The starting design was an 80-residue minibinder that laid its first strand alongside a strand of the target, an aldehyde dehydrogenase domain-containing protein from Aspergillus udagawae, and rested its second helix on the adjoining surface.

Target sequence: MMGGQIPELQFSSLETISACISTTRKSFLEHRSRDVEFRLVQLRKLYWAVKDHEEDIVRACALDLNKPRFETEIAESGWLLNDIVFTTRNLHKRVKDEKADPLGCVLVIGTSNFPFQLSLGPVIGAIAAGNTVVIKPSENAPNSAVVIQKICEASLDPLCYSVVQGGVAETQALLAERWDKIFFTGGTNVGRIT

Starting binder: DDDDDDNVQTFIVLLGAGPLGFVQFTARVEIDGDDITVTIEDIETPPNEDLLEEHEEVVKENEDEIKEELKELASYLKAN

This is the structural model for those sequences.
Amino acid sequence: MMGGQIPELQFSSLETISACISTTRKSFLEHRSRDVEFRLVQLRKLYWAVKDHEEDIVRACALDLNKPRFETEIAESGWLLNDIVFTTRNLHKRVKDEKADPLGCVLVIGTSNFPFQLSLGPVIGAIAAGNTVVIKPSENAPNSAVVIQKICEASLDPLCYSVVQGGVAETQALLAERWDKIFFTGGTNVGRIT
Amino acid sequence: DDDDDDNVQTFIVLLGAGPLGFVQFTARVEIDGDDITVTIEDIETPPNEDLLEEHEEVVKENEDEIKEELKELASYLKAN
Repeated sequence: MMGGQIPELQFSSLETISACISTTRKSFLEHRSRDVEFRLVQLRKLYWAVKDHEEDIVRACALDLNKPRFETEIAESGWLLNDIVFTTRNLHKRVKDEKADPLGCVLVIGTSNFPFQLSLGPVIGAIAAGNTVVIKPSENAPNSAVVIQKICEASLDPLCYSVVQGGVAETQALLAERWDKIFFTGGTNVGRIT
Repeated sequence: DDDDDDNVQTFIVLLGAGPLGFVQFTARVEIDGDDITVTIEDIETPPNEDLLEEHEEVVKENEDEIKEELKELASYLKAN
């Protein structure tokens, strides 16, 4: 990224949203995300994309949240890197020990206060479980939303993992569809640690 | 064919906690015509099990707000 420049957030068209949903559902039904080696490759690629884009993550959090580098390294990028390592190291055990019903296609509705942890954190778990995912980062952290998409596009299989950008109208279009699980971040007071 | 299952949406709710990660729980949202019912279910046990009581307190303190947010979110399905 030249000089730390982050492009302006552009919302996805409803046509793009519909295509993303259809593609990620088809990929799940075809078992594209199920193979353990596929999941391991996705997790490894995501790890390096997060690590390689750490300067973008720090800059996005500074712009969106006035968050200092140290806080971002601990609670966002570093947190994700640690969770990916833990998940990768334990994947074979999890697959053997889980009496998992495959969940299917999962929606992640991201938030603005910990935009990377809370948008990508659920994705790590979904990859490990063999799910496909559509991610909608919060438009209220617009620089972070752009960087989240860049990280995903640099690392993850676009047929299994898609990013959709938008606000209320786009969220309504996503929620008009049936999802096996929806990750949602709520509560305005919980981010305070006392 | 189970119509009740078709009108149910499970949300996994995350409440941010910063460096400590997040508080996670499941909420079941049932949509029956104009009625939206939200039931808060399992609280995910954190990796450090000593924190579970703190997580339960956070969920309890935010329960009413979270239910209202989920009802509002689910109402968007009716607007479409």

Backbone hydrogen bonds joined binder Thr10, Ile12 and Leu14 to target Ile182, Phe184 and Gly186. On one face of this pairing, binder Leu14 and Phe22 met target Leu118; on the other, binder Glu69, Leu70 and Leu73 gathered around target Phe184. All structures and binding effects described here came from computation, not measurement. Each mutant was made from the best binder so far, termed the parent, which was replaced only when improved upon.

The first mutant was D1S/L14F/F22I. Asp1 had no stable contact, Leu14 lay against target Leu118 and Pro122, and Phe22 against target Trp79, Gln117 and Leu118. The predicted outcome was a loss. Phe14 reached target Thr185, but neither it nor Ile22 touched target Leu118, and hydrogen bonds to target Trp179 and Gln117 disappeared, suggesting a poorer overall fit.

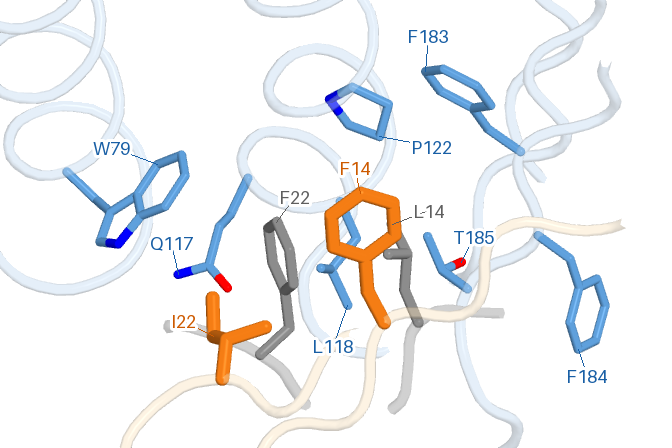
L14F/F22I near target Trp79, Leu118 and Pro122, with old side chains gray, new ones orange and target residues blue. In every panel, a dashed line is a polar contact in that particular model; some don't hold up in repeat predictions, and the text doesn't count them.

E65D/N80Q altered Glu65, which hydrogen-bonded to target Thr188, and Asn80, which touched target Ala176. The modelled interface became neither stronger nor weaker. Gln80 kept its contact while the shorter Asp65 lost its hold, so the bonds to target Thr188 probably contributed little.

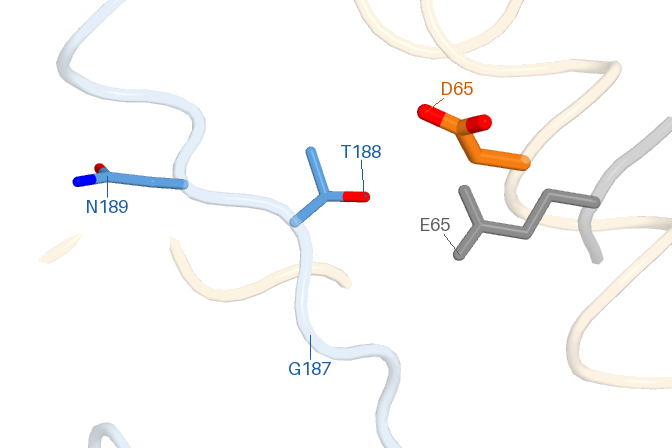
E65D beside target Gly187, Thr188 and Asn189.

In D1S/D6E/L15I/G16P, the main contacts at stake were those of Leu15 with target Gly186 and Val190; Asp6 and Gly16 only grazed the target. Binding was predicted to be better, and this mutant became the parent. The pose shifted: Pro16 settled on target Thr185, and binder Phe22 exchanged target Trp79 for Phe114. Proline may have stiffened a flexible backbone while adding packing, although its effect was not isolated.

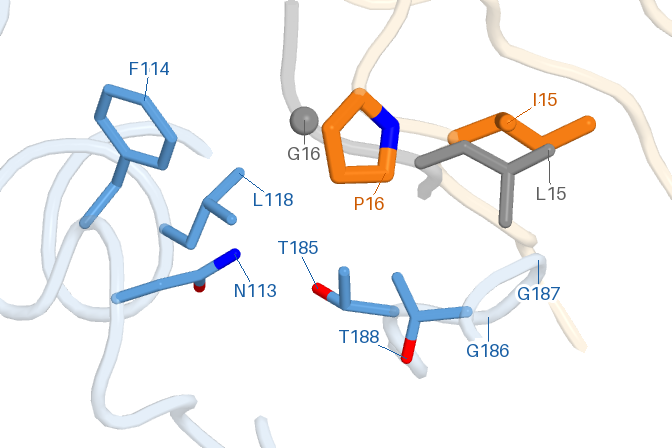
G16P/L15I near target Phe114, Thr185 and Gly186.

E6T/Q9L/L14I/F22V followed. Glu6 brushed target Arg178, Gln9 hydrogen-bonded to the backbone of target Trp179, Leu14 now offered only strand pairing, and Phe22 touched target Phe114, Gln117 and Leu118. Binding was expected to be far weaker than the parent's. In a shifted pose, Leu9 lacked the hydrogen bond and Val22 fell out of contact, both plausible costs.

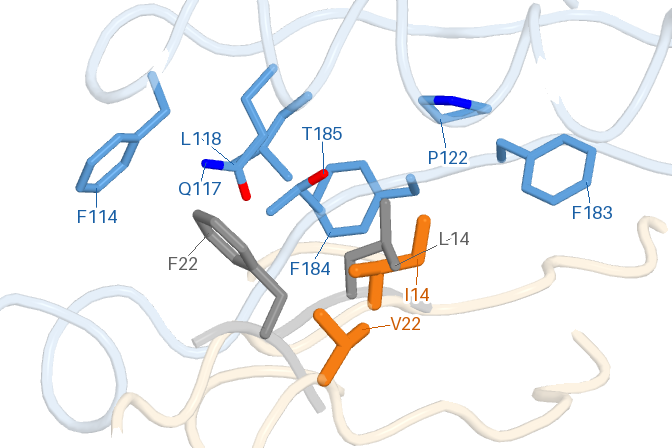
L14I/F22V near target Phe114, Leu118 and Phe183.

L14F/F22L revisited the strand-paired Leu14 and its neighbour Phe22, which lay against target Leu118. The prediction was enhanced binding, and both mutations were kept. Phe14 nestled among target Leu118, Pro122, Phe183 and Thr185, while Leu22 retained target Leu118. The ring apparently filled a hydrophobic hollow. Since L14F had also appeared in the unfavourable first mutant, any benefit seemed to depend on the surrounding residues or the pose.

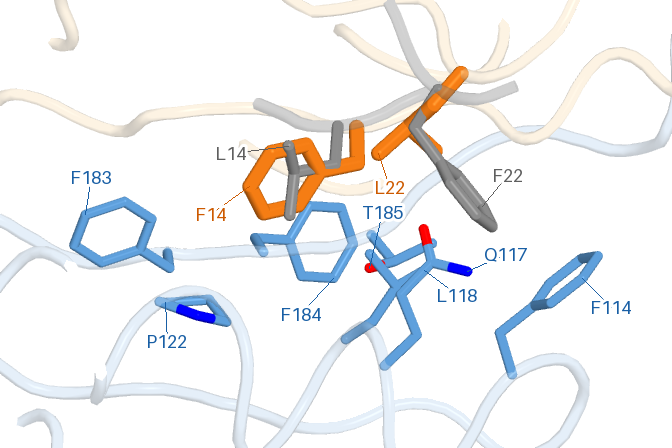
L14F/F22L near target Leu118, Pro122, Phe183 and Thr185.

V58I/L77F enlarged Val58, which had no stable contact, and Leu77, which rested on target Leu175. The computed outcome was a gain, giving a new parent. Ile58 just reached target Val190, and Phe77 stayed on target Leu175. Extra hydrophobic bulk may have helped, but the contacts explained little.

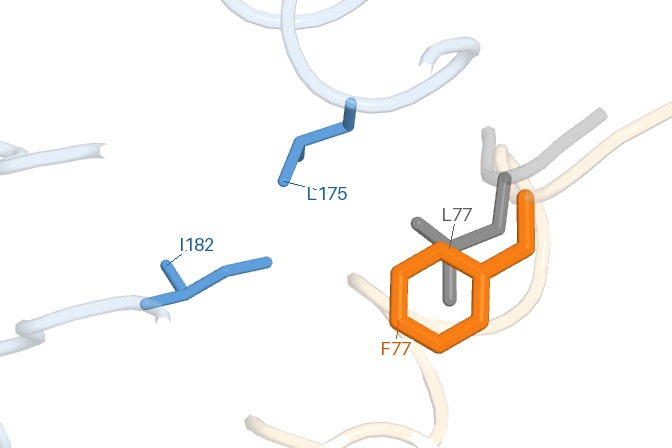
L77F beside target Leu175 and Ile182.

Q9N/N62L changed Gln9, bonded to target Trp179, and Asn62, at the edge of target Val190. The interface was predicted to become much weaker, with no reliable binding pose. Asparagine may have been too short to preserve the hydrogen bond, though N62L could also have contributed.

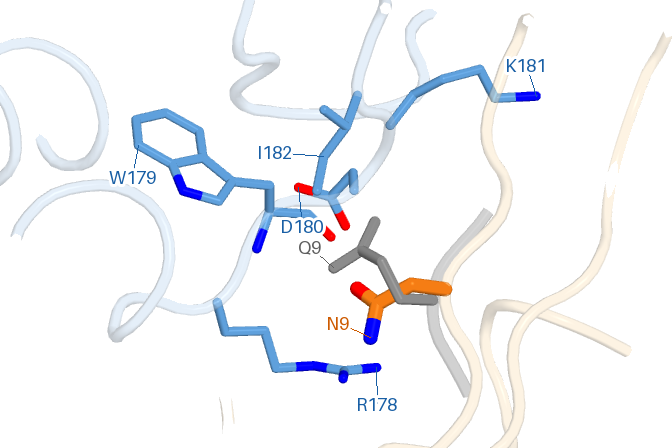
Q9N near target Trp179 and Ile182.

V8E/F14L/E69V/Y76T replaced Val8 near target Arg178, Phe14 in its hollow, Glu69 on target Phe184, and Tyr76, which hydrogen-bonded to target Gln172 and touched Leu175. The computed interface was far worse, and the binder could not be placed with confidence. Shrinking several contacting side chains probably stripped packing from both faces.

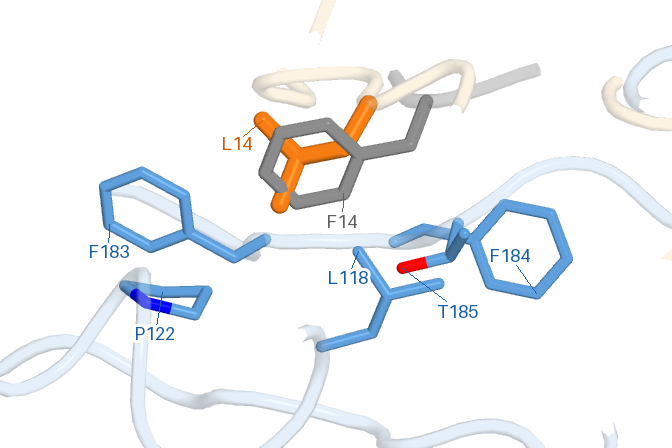
F14L near target Leu118, Pro122 and Phe183.

E6D/F11R/F14Y involved Glu6, whose backbone bonded to target Arg178, Phe11 on target Ile182, and Phe14 in the hollow. Expected binding fell far below the parent's, and no convincing pose emerged. A charge and a hydroxyl may have been costly to bury against these nonpolar surfaces.

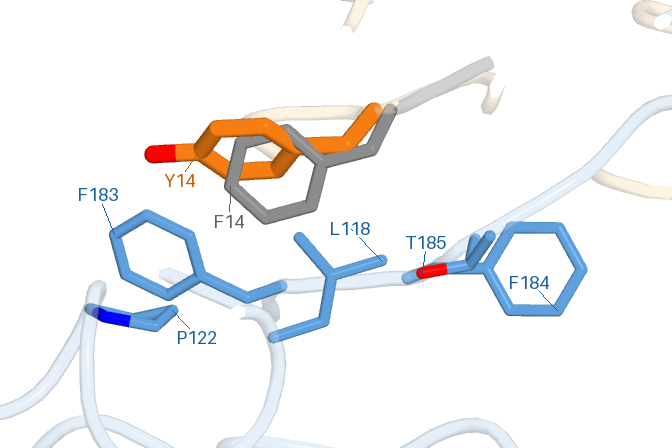
F14Y, laid onto the parent's pose, near target Leu118, Pro122 and Phe183.

T10E/F14M exchanged Thr10, backbone-paired with target Ile182, and the ring lying between target Leu118 and Thr185. The prediction was essentially unchanged binding. Glu10 formed a salt bridge with target Lys181, and Met14 kept the ring's contacts except target Thr185. Either flexible, nonpolar methionine substituted adequately, or the salt bridge offset a loss.

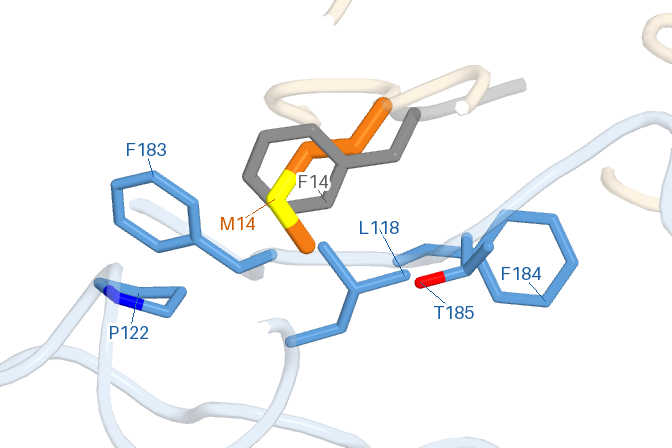
F14M near target Leu118, Pro122 and Thr185.

Q9N/F11M/F14Q/K78E altered the residues facing target Trp179, Ile182 and the hollow, together with Lys78, which skimmed target Ala176 and Arg178. The predicted outcome was a large loss, with the pose unresolved. Polar glutamine in the hollow and a shorter residue 9 were both possible causes.

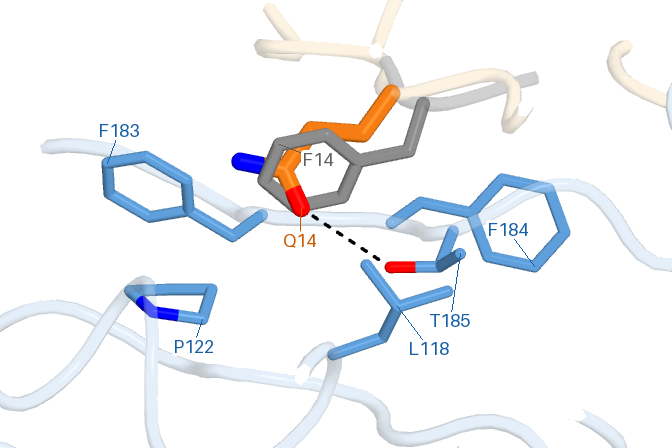
F14Q near target Leu118, Pro122 and Phe183.

T10F/Y76S changed the strand-paired Thr10 and Tyr76, the partner of target Gln172 and Leu175. The modelled interface became weaker. Phe10 gained contact with target Lys181, but Ser76 neither hydrogen-bonded to target Gln172 nor reached Leu175, suggesting that tyrosine's length and ring mattered.

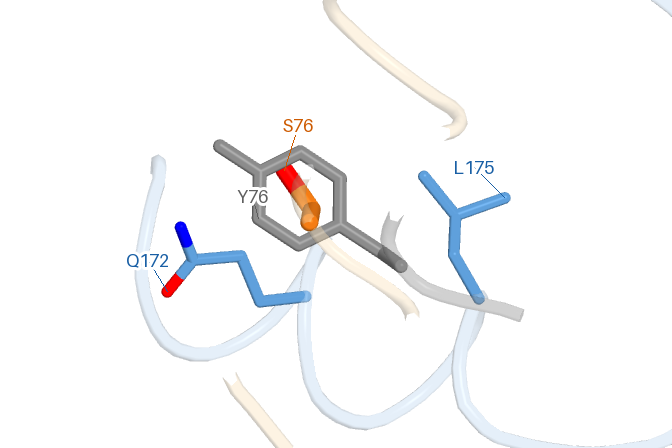
Y76S beside target Gln172 and Leu175.

D5W/F11Q/N62Q/E69A replaced the non-contacting Asp5 and residues meeting target Ile182, Val190 and Phe184, respectively. Binding was computed to be far worse, and no dependable pose was found. Reduced cover of the hydrophobic target strand by Gln11 and Ala69 was a possible explanation.

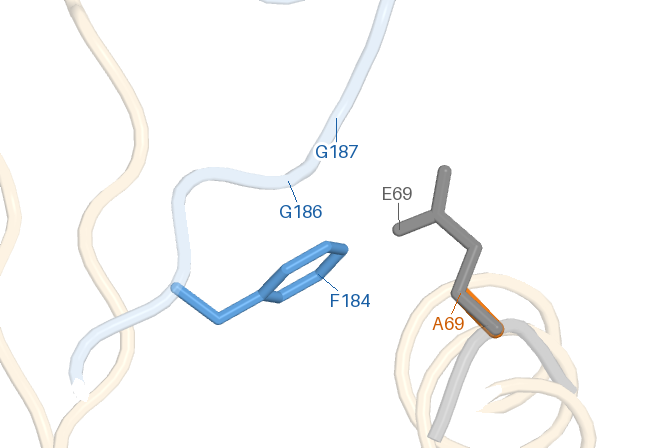
E69A, laid onto the parent's pose, near target Phe184 and Gly187.

In A17Y/L22M/E61D/E65R, only Leu22 had been firmly engaged, with target Leu118. Binding was expected to be on par with the parent's. Met22 added target Phe114, while Tyr17 and Asp61 made no lasting contact and Arg65 only a glancing one. These peripheral positions appeared tolerant.

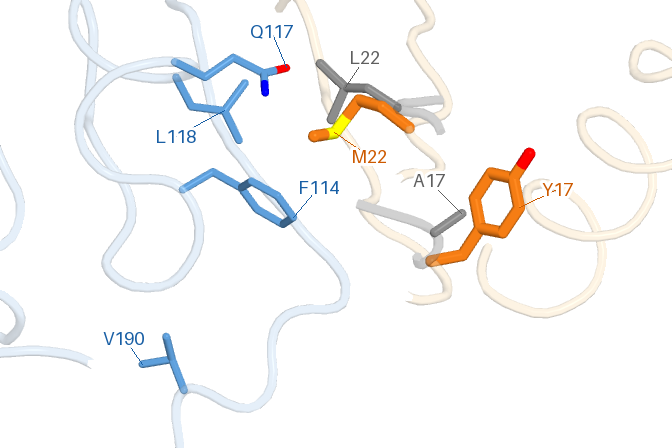
L22M/A17Y near target Phe114, Leu118 and Val190.

Q9R/F11Y/L70F enlarged side chains lying on target Trp179, Ile182 and Phe184. The prediction was sharply reduced binding, without a trustworthy pose. The added bulk may have crowded an already closely packed face.

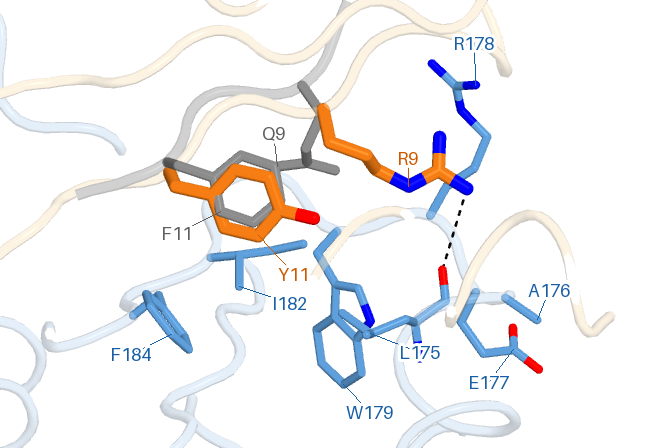
Q9R/F11Y near target Trp179, Ile182 and Phe184.

L22I/E30H/P47E changed Leu22, on target Leu118, and two residues without stable target contacts. The computed outcome was a gain, and all three mutations were carried forward. Ile22 kept target Leu118; elsewhere, binder Phe77 reached target Glu177, and binder Lys78 formed a backbone hydrogen bond with target Ala176. The benefit may therefore have been indirect, and could not be assigned to one mutation.

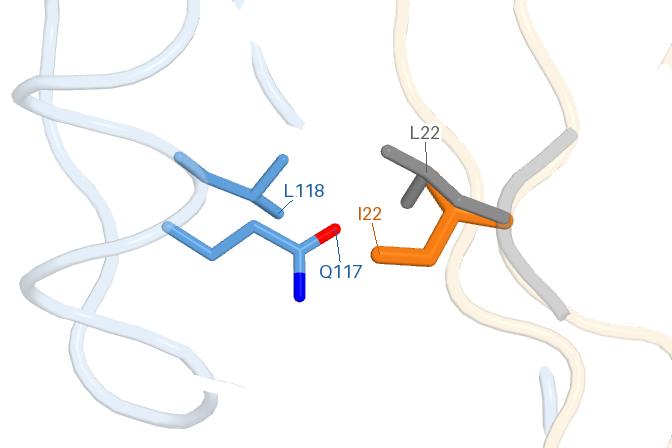
L22I beside target Gln117 and Leu118.

E6Y/E69S/Y76D replaced Glu6 near target Arg178, Glu69, which touched target Phe184 and hydrogen-bonded to Gly187, and Tyr76 on target Gln172 and Leu175. The interface was predicted to become far weaker. Ser69 lost both contacts, Asp76 merely touched target Gln172, and binder Lys78 released target Ala176. The shorter side chains probably loosened the helix's attachment.

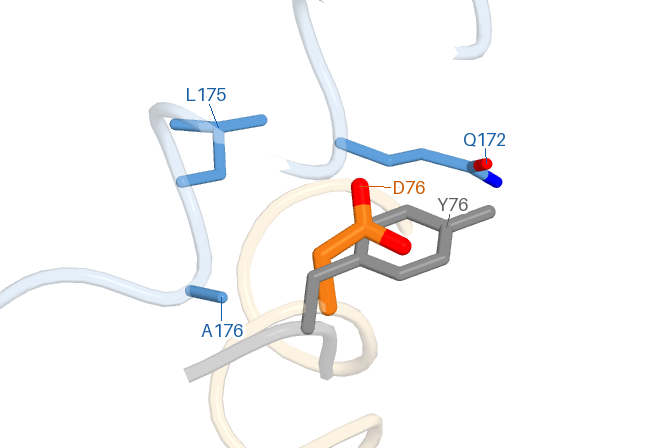
Y76D near target Gln172, Leu175 and Ala176.

I15K/E69Q/L70Y/F77W involved the non-contacting Ile15, Glu69 and Leu70 on target Phe184, and Phe77 on target Glu177 and Arg178. The computed interface was much worse than the parent's, and its geometry was uncertain. Larger rings may not have fitted, although the charge changes could also have mattered.

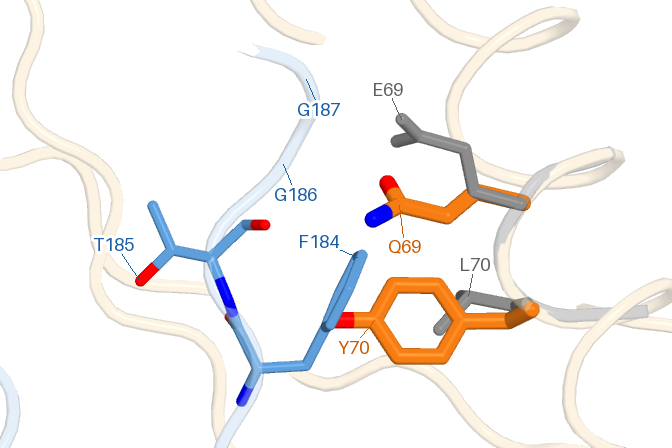
E69Q/L70Y, laid onto the parent's pose, near target Phe184 and Gly187.

The best design thus carried D1S/D6E/L14F/L15I/G16P/F22I/E30H/P47E/V58I/L77F. It was predicted to bind far better than the starting design, through a confidently modelled interface.

Final binder: SDDDDENVQTFIVFIPAGPLGIVQFTARVHIDGDDITVTIEDIETPENEDLLEEHEEIVKENEDEIKEELKELASYFKAN

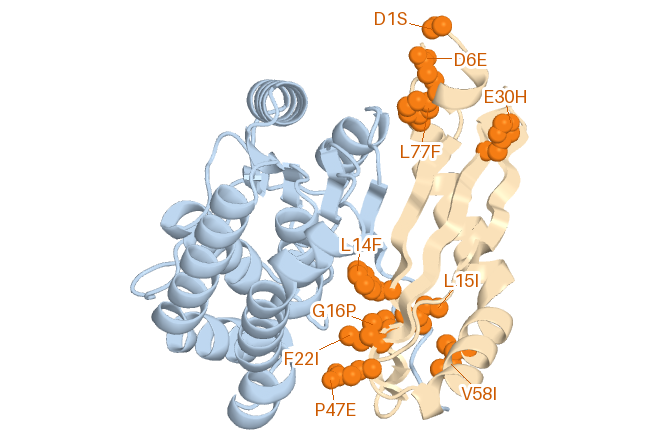
The final complex, with the target pale blue, the binder pale orange and side chains that differ from the start as orange spheres.

Overall, the predictions favored a binder strand pairing through residues 10, 12 and 14 with target Ile182 to Gly186, with nonpolar packing on both faces. On one face, the preferred arrangement placed binder Phe14 in the hollow by target Leu118 and Pro122 (methionine was comparable alongside T10E), Pro16 against target Phe114 and Thr185, and a medium-sized hydrophobic residue at binder position 22. On the other, it retained binder Phe11 on target Ile182 and binder Leu70 and Leu73 on target Phe184, with binder Phe77 at the rim. Binder Gln9, Glu69 and Tyr76 supplied side chains long enough both to pack and to hydrogen-bond, the bonds going to target Trp179, Gly187 and Gln172. The predictions disfavored shortening these three, adding polarity at positions 11 or 14, and placing an aromatic ring at position 70, although each of these warnings came from mutants carrying several changes.